Designing a Nanobody Against CutA: The Chemistry of One Binding Site

How does a small protein hold a surface that is greasy in one place and strongly acidic a few steps away? That is the problem posed by this site on CutA, the divalent-cation tolerance protein, here from Hyphomicrobiales. A binder has to bury oily side chains against the greasy part, answer the negative charges around it, and fit closely against an exposed loop. The binder here is a nanobody, a single antibody domain that makes contact mainly through three variable loops. The structures and the verdicts on binding below all come out of computation; none of them was measured at the bench.

Target sequence: MELMQDESPDRLVCVQVTYADAKLARAVAKEIVEKRLAACVHQVRISSTYVWEGKVEEEAEHLLTAKTTMLRARDLETFIRANHPYDEPEFLVLPADAASEGYAKWVRESVA

Starting nanobody: QVQLQESGGGLVQAGGSLRLSCTTSGLTSNLWLYSWFRQAPGEEREFVGAIRRTFDLTDYADSVKGRFTISRDNAKNTFYLQMNSLKTEDTAVYYCAARGKRARGEPDEYDYWGQGTQVTVSS

Predicted complex (target, then binder):
Amino acid sequence: MELMQDESPDRLVCVQVTYADAKLARAVAKEIVEKRLAACVHQVRISSTYVWEGKVEEEAEHLLTAKTTMLRARDLETFIRANHPYDEPEFLVLPADAASEGYAKWVRESVA
Amino acid sequence: QVQLQESGGGLVQAGGSLRLSCTTSGLTSNLWLYSWFRQAPGEEREFVGAIRRTFDLTDYADSVKGRFTISRDNAKNTFYLQMNSLKTEDTAVYYCAARGKRARGEPDEYDYWGQGTQVTVSS
């Protein structure tokens, strides 16, 4: 098990972004991997609850979780902003505290 | 701020083909989704298909899949509906529509609509 340092550019991160459009989410996930912006992207159907114009809303969405490095997360943000239907899309970087050594190596090599 | 104008409608024999055009003008840089709708007399307006700015991904109503194709020409600010293997039930006024990017939670509505063009399919 490898413990991660906060300032390392090769620290593993999960990046979360959501889409309402399933077909677009799937195409974005493919392009992220093809462009080496992430090693892997998971897609999960979710139900989102939030406030819009004073009312609690519920919407079906698709969550993408990308496995990448801190360094690549910047490039991924640029790509997502260019390819997202929302003006301010969800984009969260969740740094890993640790990962298995083989998995960390694989992620770093996939986005090199 | 954005104007849409359809063209290419007319009379065509069943089994024939027709291509509709929708020309966009004005502040078009924020447009994100480009769509075709149709309305037959006495019926509600129905979705025909759409193309997204991102990757030119398309969606079609089941009734037109395999027969209709949507495409874009960015240089001409125009998107198209190619209609093949036309049937008499395709007779309708066809409308183009478009929308830009939106905030999360904002209603999923089209911002801009064309005036419509008549398509008549005779047997």
């Amino acid at each position: 098990m490898e413990l991660m340092q906060d300032e390392s550019p090769d620290r593993l991160v999960c990046v979360q972004v959501t889409y309402a459009d399933a077909k677009l989410a799937r195409a974005v996930a493919k392009e992220i991997v093809e462009k080496r912006l992430a090693a892997c992207v998971h897609q999960v159907r979710i139900s989102s609850t939030y406030v819009w114009e004073g009312k609690v809303e519920e919407e079906a969405e698709h969550l993408l979780t990308a496995k990448t490095t801190m360094l690549r997360a910047r490039d991924l943000e640029t790509f997502i902003r260019a390819n997202h239907p929302y003006d301010e899309p969800e984009f969260l970087v969740l740094p890993a505290d640790a990962a298995s050594e083989g998995y960390a190596k694989w992620v770093r090599e996939s986005v090199a | 701020q954005v104007q849409l104008q359809e063209s290419g409608g007319g009379l065509v024999q069943a089994g024939g083909s027709l291509r509709l055009s929708c020309t966009t003008s004005g502040l078009t840089s924020n447009l994100w989704l480009y769509s075709w709708f149709r309305q037959a007399p006495g019926e509600e307006r129905e979705f025909v298909g759409a193309i997204r700015r991102t990757f030119d991904l398309t969606d079609y109503a089941d009734s037109v899949k395999g027969r209709f194709t949507i495409s874009r020409d960015n240089a001409k600010n125009t998107f198209y509906l190619q209609m093949n293997s036309l049937k008499t039930e395709d007779t309708a006024v066809y409308y183009c529509a478009a929308r830009g990017k939106r905030a999360r939670g904002e209603p999923d509505e089209y911002d801009y609509w064309g005036q419509g063009t008549q398509v008549t399919v005779s047997s």

Residues are numbered sequentially along each chain, not by an antibody scheme. On the target, Leu24, Ala27 and Val28 form the greasy patch, with Asp21, Lys23 and Glu31 close by. The loop from Asn83 to Asp87 lies to one side, and Tyr50, Trp52, Glu61 and Glu90 offer aromatic surface and negative charge. The starting nanobody sets its second loop on the greasy patch and its third loop across the rest, while Trp32 of the first loop meets the target's Asn83, His84 and Pro85. This nanobody is the first reference.

The first design carries Arg102Asp, in the third loop. Arg102 joins the target's Pro85 and Asp87 through hydrogen bonds between the two backbones. Arg102Asp is predicted to render the binder less potent than the reference at binding the target, so the reference stays. The model gives no reliable placement for Asp102. A likely reason is charge: the mutation puts a negative side chain near the target's Asp87.

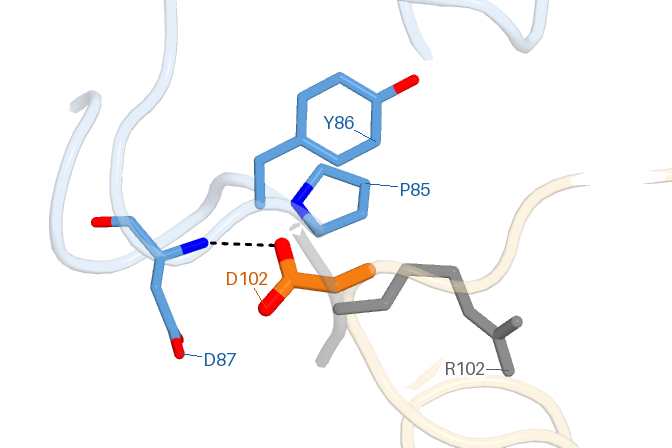
Arg102Asp near the target's Pro85, Tyr86 and Asp87, with the old side chain in gray, the new one in orange and the target's residues in blue. Throughout, dashed lines are the polar contacts of just the one model drawn; the discussion ignores those that don't recur across predictions.

The next design carries Arg52Lys, in the second loop, where Arg52 forms a salt bridge with the target's Asp21. Should the binder carry this mutation, its affinity for the target is predicted to fall, and the reference is kept. Yet Lys52 keeps the salt bridge and also touches the target's Leu24. Around the target's Trp52, the binder's Ala103 and Gly105 lose their contacts while Pro107 gains one. These mixed changes do not clearly explain the result.

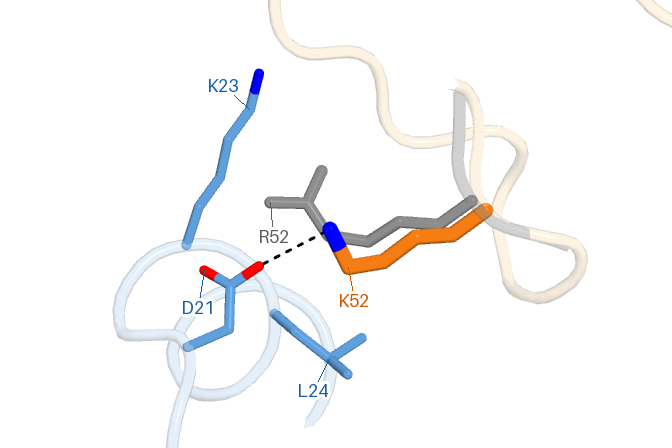
Arg52Lys beside the target's Asp21, Lys23 and Leu24.

Now three mutations arrive together: Leu57Gly + Arg102Glu + Glu106Asp. Leu57, in the second loop, covers the target's Lys23, Leu24 and Ala27; Arg102 makes its backbone bonds; Glu106, in the third loop, rests against the target's Trp52. Here's the takeaway for the trio: binding is predicted to deteriorate badly, and the reference stands. None of the new residues can be placed with confidence. Glycine has no side chain to cover the greasy patch, and Glu102 again reverses a charge, but the design cannot divide the blame.

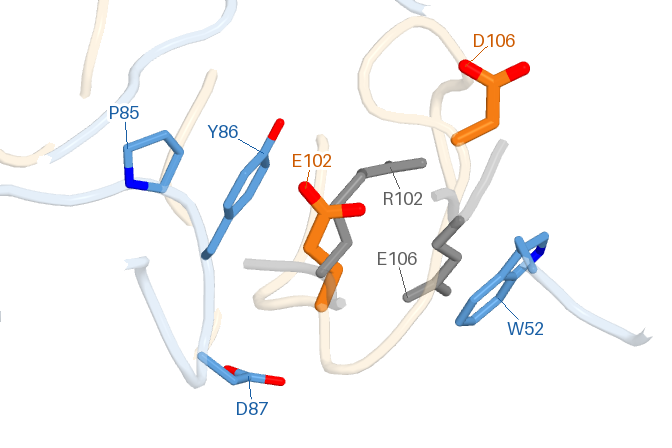
Arg102Glu and Glu106Asp near the target's Trp52, Pro85, Tyr86 and Asp87, laid onto the earlier design's pose.

Another trio follows: Leu57Tyr + Lys101Asp + Arg102Lys. Leu57 and Arg102 have the roles just described. Lys101, in the third loop, uses its side chain to hydrogen-bond to the backbone of the target's Arg81 and His84, and it also rests on Pro85. Together these mutations are predicted to render the binder far less potent than the reference, which remains in place. The new contacts cannot be read from the model. Swapping a positive side chain for a negative one at 101 is a plausible cause, though the other two changes may contribute.

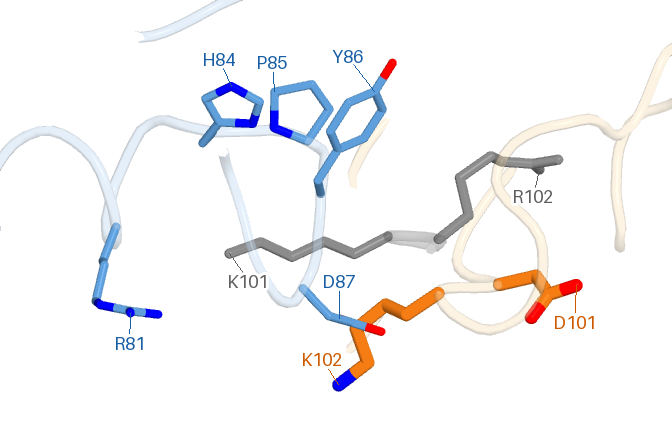
Lys101Asp and Arg102Lys near the target's Arg81, His84, Pro85, Tyr86 and Asp87, laid onto the earlier design's pose.

The third loop alone changes in Arg102Lys + Arg104Ser + Glu106Trp. Arg104 is busy in the reference: it hydrogen-bonds to the target's Thr18, forms salt bridges with Glu61 and Glu90, and lies against Tyr86. Glu106 touches the target's Trp52. Should the binder carry all three, its affinity is predicted to fall, and the reference does not change. The model is unsure where the new side chains go. Serine is short and uncharged, so it cannot replace Arg104's salt bridges, which may account for part of the loss.

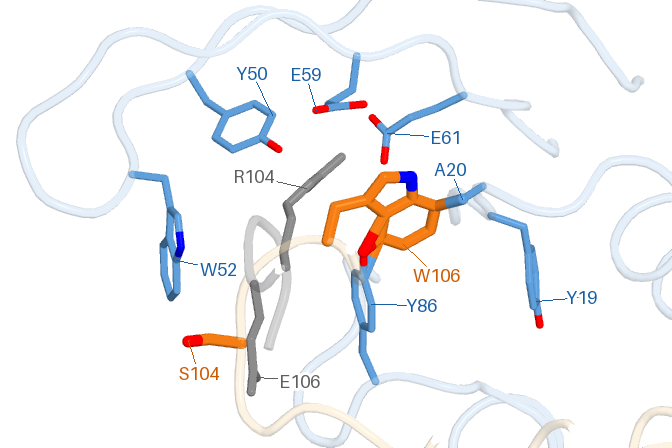
Arg104Ser and Glu106Trp among the target's Tyr19, Ala20, Tyr50, Trp52, Glu59, Glu61 and Tyr86.

Lys101Phe + Glu106Ile replaces two charged residues of the third loop with greasy ones. Lys101 bonds to the backbone of the target's Arg81 and His84, and Glu106 meets Trp52. Here's the takeaway for the pair: binding is predicted to deteriorate sharply, leaving the reference as it was. No dependable contacts emerge for either newcomer. Phenylalanine cannot make the hydrogen bonds of Lys101's side chain, a probable cost, although the share due to Ile106 is unknown.

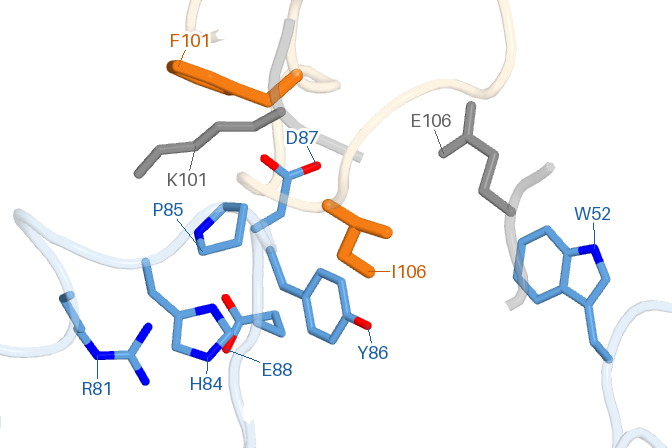
Lys101Phe and Glu106Ile near the target's Trp52, Arg81, His84, Pro85, Tyr86, Asp87 and Glu88, laid onto the earlier design's pose.

Attention turns to the second loop with Phe55Leu + Asp56Gly. Phe55 covers the target's Leu24, Ala27, Val28 and Glu31, while Asp56 has no steady contact. The pair is predicted to render the binder more potent than the reference at binding the target, so this design becomes the new reference. Leu55 keeps all of those contacts except Leu24. The binder's Thr54 gives up Leu24 but gains a hydrogen bond to the target's Asn83, and Pro107 now touches Trp52. Removing a negative charge at 56, close to an acidic part of the target, may help, but the two mutations are not separated.

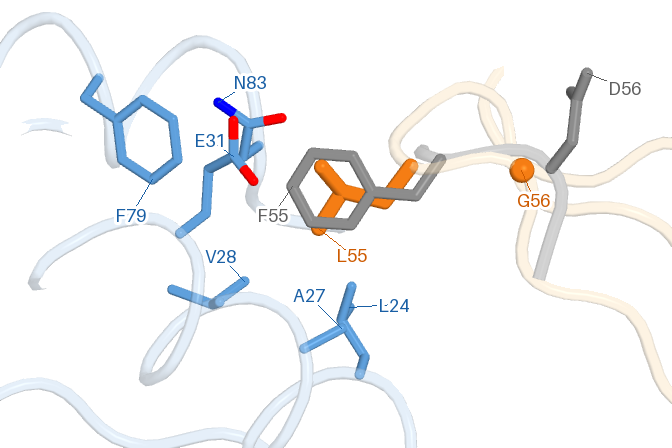
Phe55Leu and Asp56Gly beside the target's Leu24, Ala27, Val28, Glu31, Phe79 and Asn83.

Trp32Asn is a single change in the first loop. In the new reference, Trp32 covers the target's Leu24, Asn83, His84 and Pro85. Should the binder carry Trp32Asn, its affinity for the target is predicted to fall steeply, and the mutation is not carried forward. Asn32 has no trustworthy position in the model. Asparagine is smaller and polar, so it probably cannot cover the surface that tryptophan does.

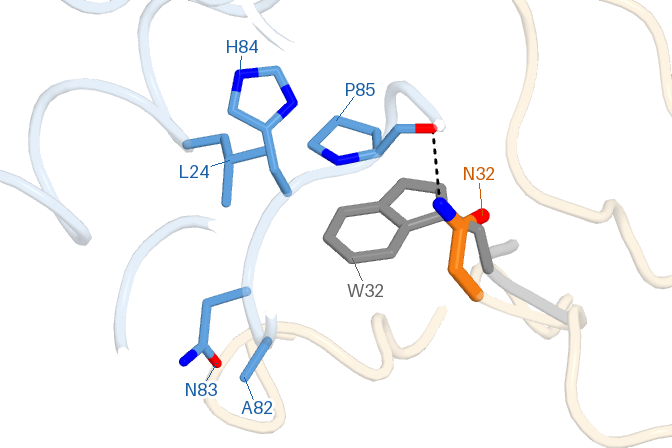
Trp32Asn near the target's Leu24, Ala82, Asn83, His84 and Pro85.

Thr54Ser + Lys101Arg makes two conservative changes. Thr54 hydrogen-bonds to the target's Asn83 and rests on it; Lys101 bonds to the backbone of Arg81 and His84 and touches Pro85 and Tyr86. Here's the takeaway for this pair: binding is predicted to hold steady, so the reference is unchanged. Ser54 keeps its hydrogen bond, and Arg101 keeps both of its own and adds one to the backbone of the target's Ala82. Similar size and polarity at 54, and the same charge at 101, would explain the tie.

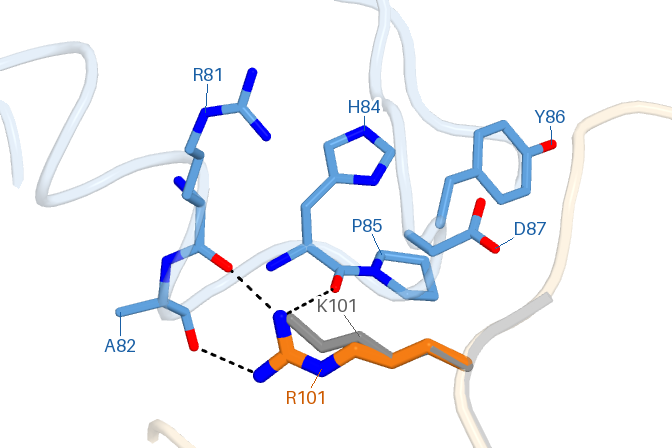
Lys101Arg near the target's Arg81, Ala82, His84, Pro85, Tyr86 and Asp87.

Arg102Glu + Arg104Lys returns to the third loop. Arg102 still pairs its backbone with the target's Pro85 and Asp87. Arg104 bonds to Thr18, forms salt bridges with Glu61 and Glu90, and lies on Tyr50 and Tyr86. The two mutations are predicted to render the binder far less potent than the reference, which is retained. The model settles on no clear contacts for them. Because Lys104 keeps its positive charge, the negative charge of Glu102 is the likelier problem, though nothing here isolates it.

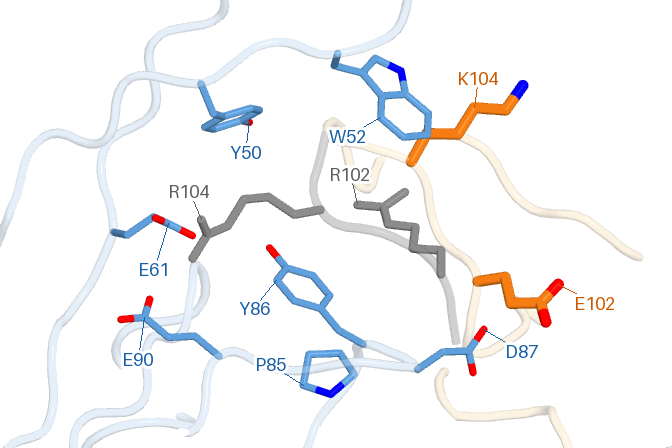
Arg102Glu and Arg104Lys near the target's Tyr50, Trp52, Glu61, Pro85, Tyr86, Asp87 and Glu90, laid onto the earlier design's pose.

Thr58Gln + Gly105Phe spans two loops. Thr58 uses its backbone to hydrogen-bond to the target's Lys23; Gly105 makes only slight contact with Tyr50 and Trp52. Should the binder carry both, its predicted affinity holds about steady, and neither is adopted. Gln58 keeps the backbone bond, as might be expected when the side chain is not the part making it. Phe105 now lies on the target's Tyr50 and Trp52, and Arg104 gains contacts with Tyr86 and Glu90. Why these gains bring no predicted benefit is not clear from the contacts.

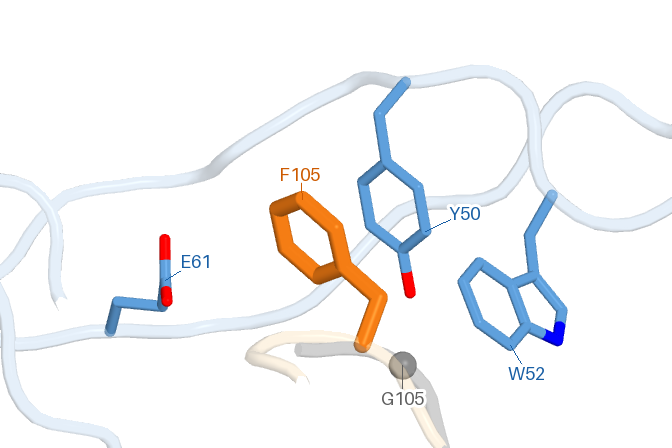
Gly105Phe beside the target's Tyr50, Trp52 and Glu61.

Lys101Gln tests position 101 alone. Lys101 bonds to the backbone of the target's Arg81 and His84 and rests on Pro85 and Tyr86. Here's the takeaway for Lys101Gln: binding is predicted to deteriorate, so lysine stays. Gln101 still bonds to His84 but loses Arg81, and it touches Asp87 in place of Tyr86. Glutamine is shorter than lysine and has no charge, and either difference could matter.

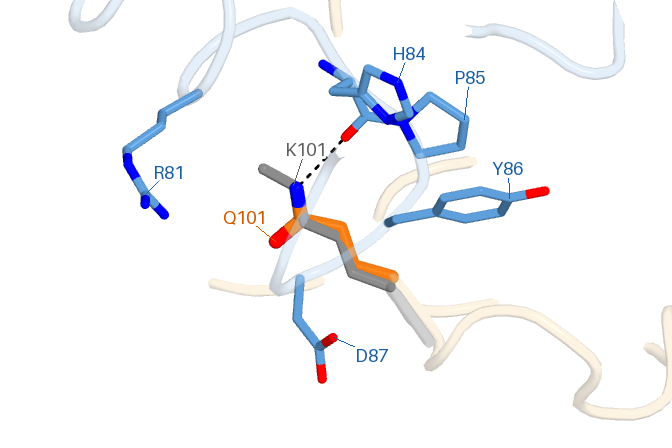
Lys101Gln near the target's Arg81, His84, Pro85, Tyr86 and Asp87.

Trp32Leu + Leu55Gly + Gly105Pro changes all three loops. Trp32 covers Leu24, Asn83, His84 and Pro85 on the target, Leu55 covers Ala27, Val28 and Glu31, and Gly105 sits lightly near Tyr50 and Trp52. The trio is predicted to render the binder much less potent than the reference, and none of it is kept. The model offers no firm contacts for the replacements. Two large greasy contacts shrink at once, a likely cause, but the parts cannot be told apart.

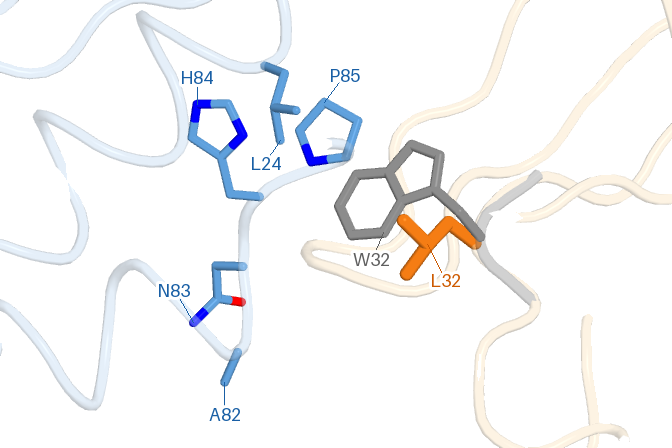
Trp32Leu near the target's Leu24, Ala82, Asn83, His84 and Pro85, laid onto the earlier design's pose.

Thr54Ser + Leu55Phe + Arg99Met brings phenylalanine back to 55, now beside Gly56. Thr54 holds the target's Asn83, Leu55 covers Ala27, Val28 and Glu31, and Arg99, in the third loop, has no steady contact. Should the binder carry all three, its affinity for the target is predicted to rise, and the design becomes the reference. Ser54 keeps its grip on Asn83, Met99 still touches nothing steadily, and Phe55 reaches Leu24, Phe79 and Asn83 as well. The wider greasy contact of an aromatic ring is a reasonable explanation, though the credit remains shared.

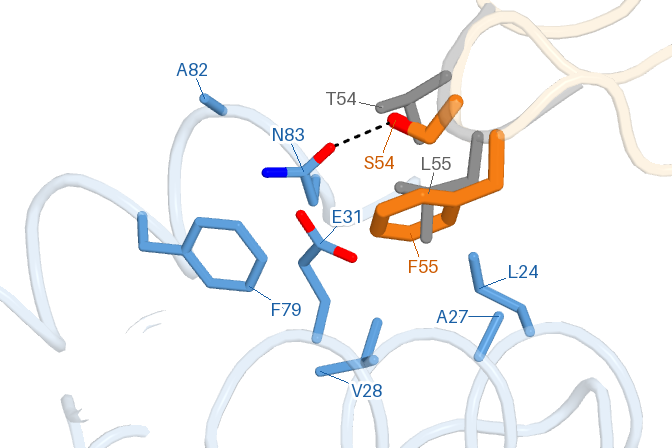
Thr54Ser and Leu55Phe beside the target's Leu24, Ala27, Val28, Glu31, Phe79, Ala82 and Asn83.

Gly105Phe now appears alone on this new reference, in which Gly105 makes a backbone hydrogen bond to the target's Trp52. Here's the takeaway for Gly105Phe: binding is predicted to improve, and the mutation is carried forward. Phe105 lies on the target's Tyr50 and Glu61, and Arg104 gains contact with Glu90, while the bond to Trp52 and Ala103's contact with it disappear. An aromatic side chain against Tyr50 may more than repay those losses.

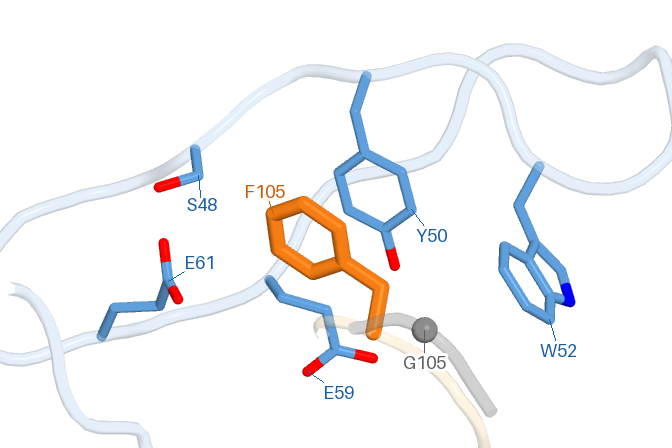
Gly105Phe beside the target's Ser48, Tyr50, Trp52, Glu59 and Glu61.

Trp32Lys revisits the first loop, where Trp32 covers the target's Leu24, Asn83, His84 and Pro85. This mutation is predicted to render the binder far less potent than the reference, so tryptophan stays. Lys32 finds no reliable place in the model. A charged, flexible chain is probably a poor substitute for a broad aromatic one here.

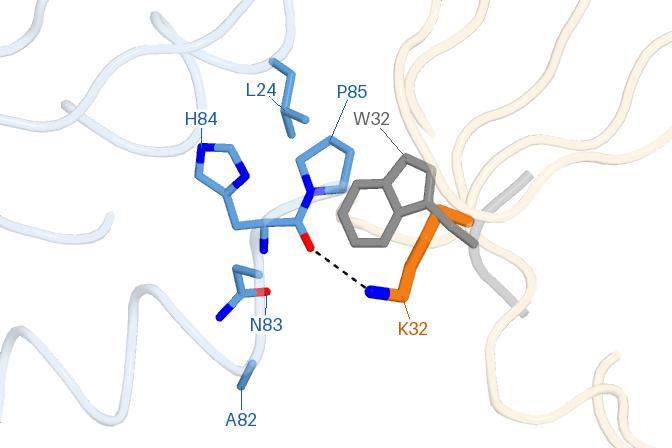
Trp32Lys near the target's Leu24, Ala82, Asn83, His84 and Pro85.

The best design overall is therefore the one completed by Gly105Phe. It differs from the starting nanobody by Thr54Ser, Asp56Gly, Arg99Met and Gly105Phe, and it is predicted to bind far better, with moderate confidence in its modelled interface.

Final nanobody: QVQLQESGGGLVQAGGSLRLSCTTSGLTSNLWLYSWFRQAPGEEREFVGAIRRSFGLTDYADSVKGRFTISRDNAKNTFYLQMNSLKTEDTAVYYCAAMGKRARFEPDEYDYWGQGTQVTVSS

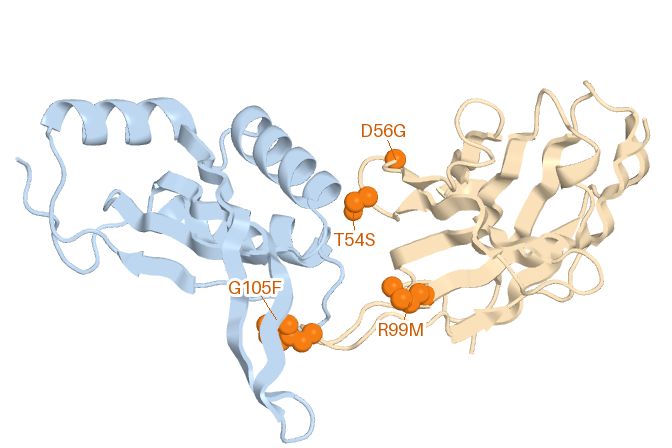
The whole final complex, with the target in pale blue, the binder in pale orange and the side chains that differ from the start as orange spheres.

What does this target want from a binder? The predictions favor a broad aromatic residue at 32, against Leu24 and the Asn83 to Pro85 loop: asparagine and lysine each cost a great deal alone, and leucine did no better in company. At 55 they favor a large greasy side chain over the patch of Leu24, Ala27 and Val28. Phenylalanine and leucine both appear in improved designs, always with other changes. Leu57 covers the same patch, and both designs that replaced it fared badly, again in company.

Position 101 favors a long, positively charged side chain that can bond to the target's backbone; arginine seems to serve as well as lysine, while glutamine does not. Arginine at 52 is preferred even to lysine, for reasons the contacts leave open. Arg104 faces the target's Glu61 and Glu90 and looks worth keeping, though it was never changed alone. A small polar residue at 54 suits Asn83. Phenylalanine at 105 helps in the final setting, but it brought no gain earlier alongside Thr58Gln. The clearest thing to avoid is negative charge at 102, near the target's Asp87: aspartate hurt alone, and glutamate appeared only in designs that fell far behind.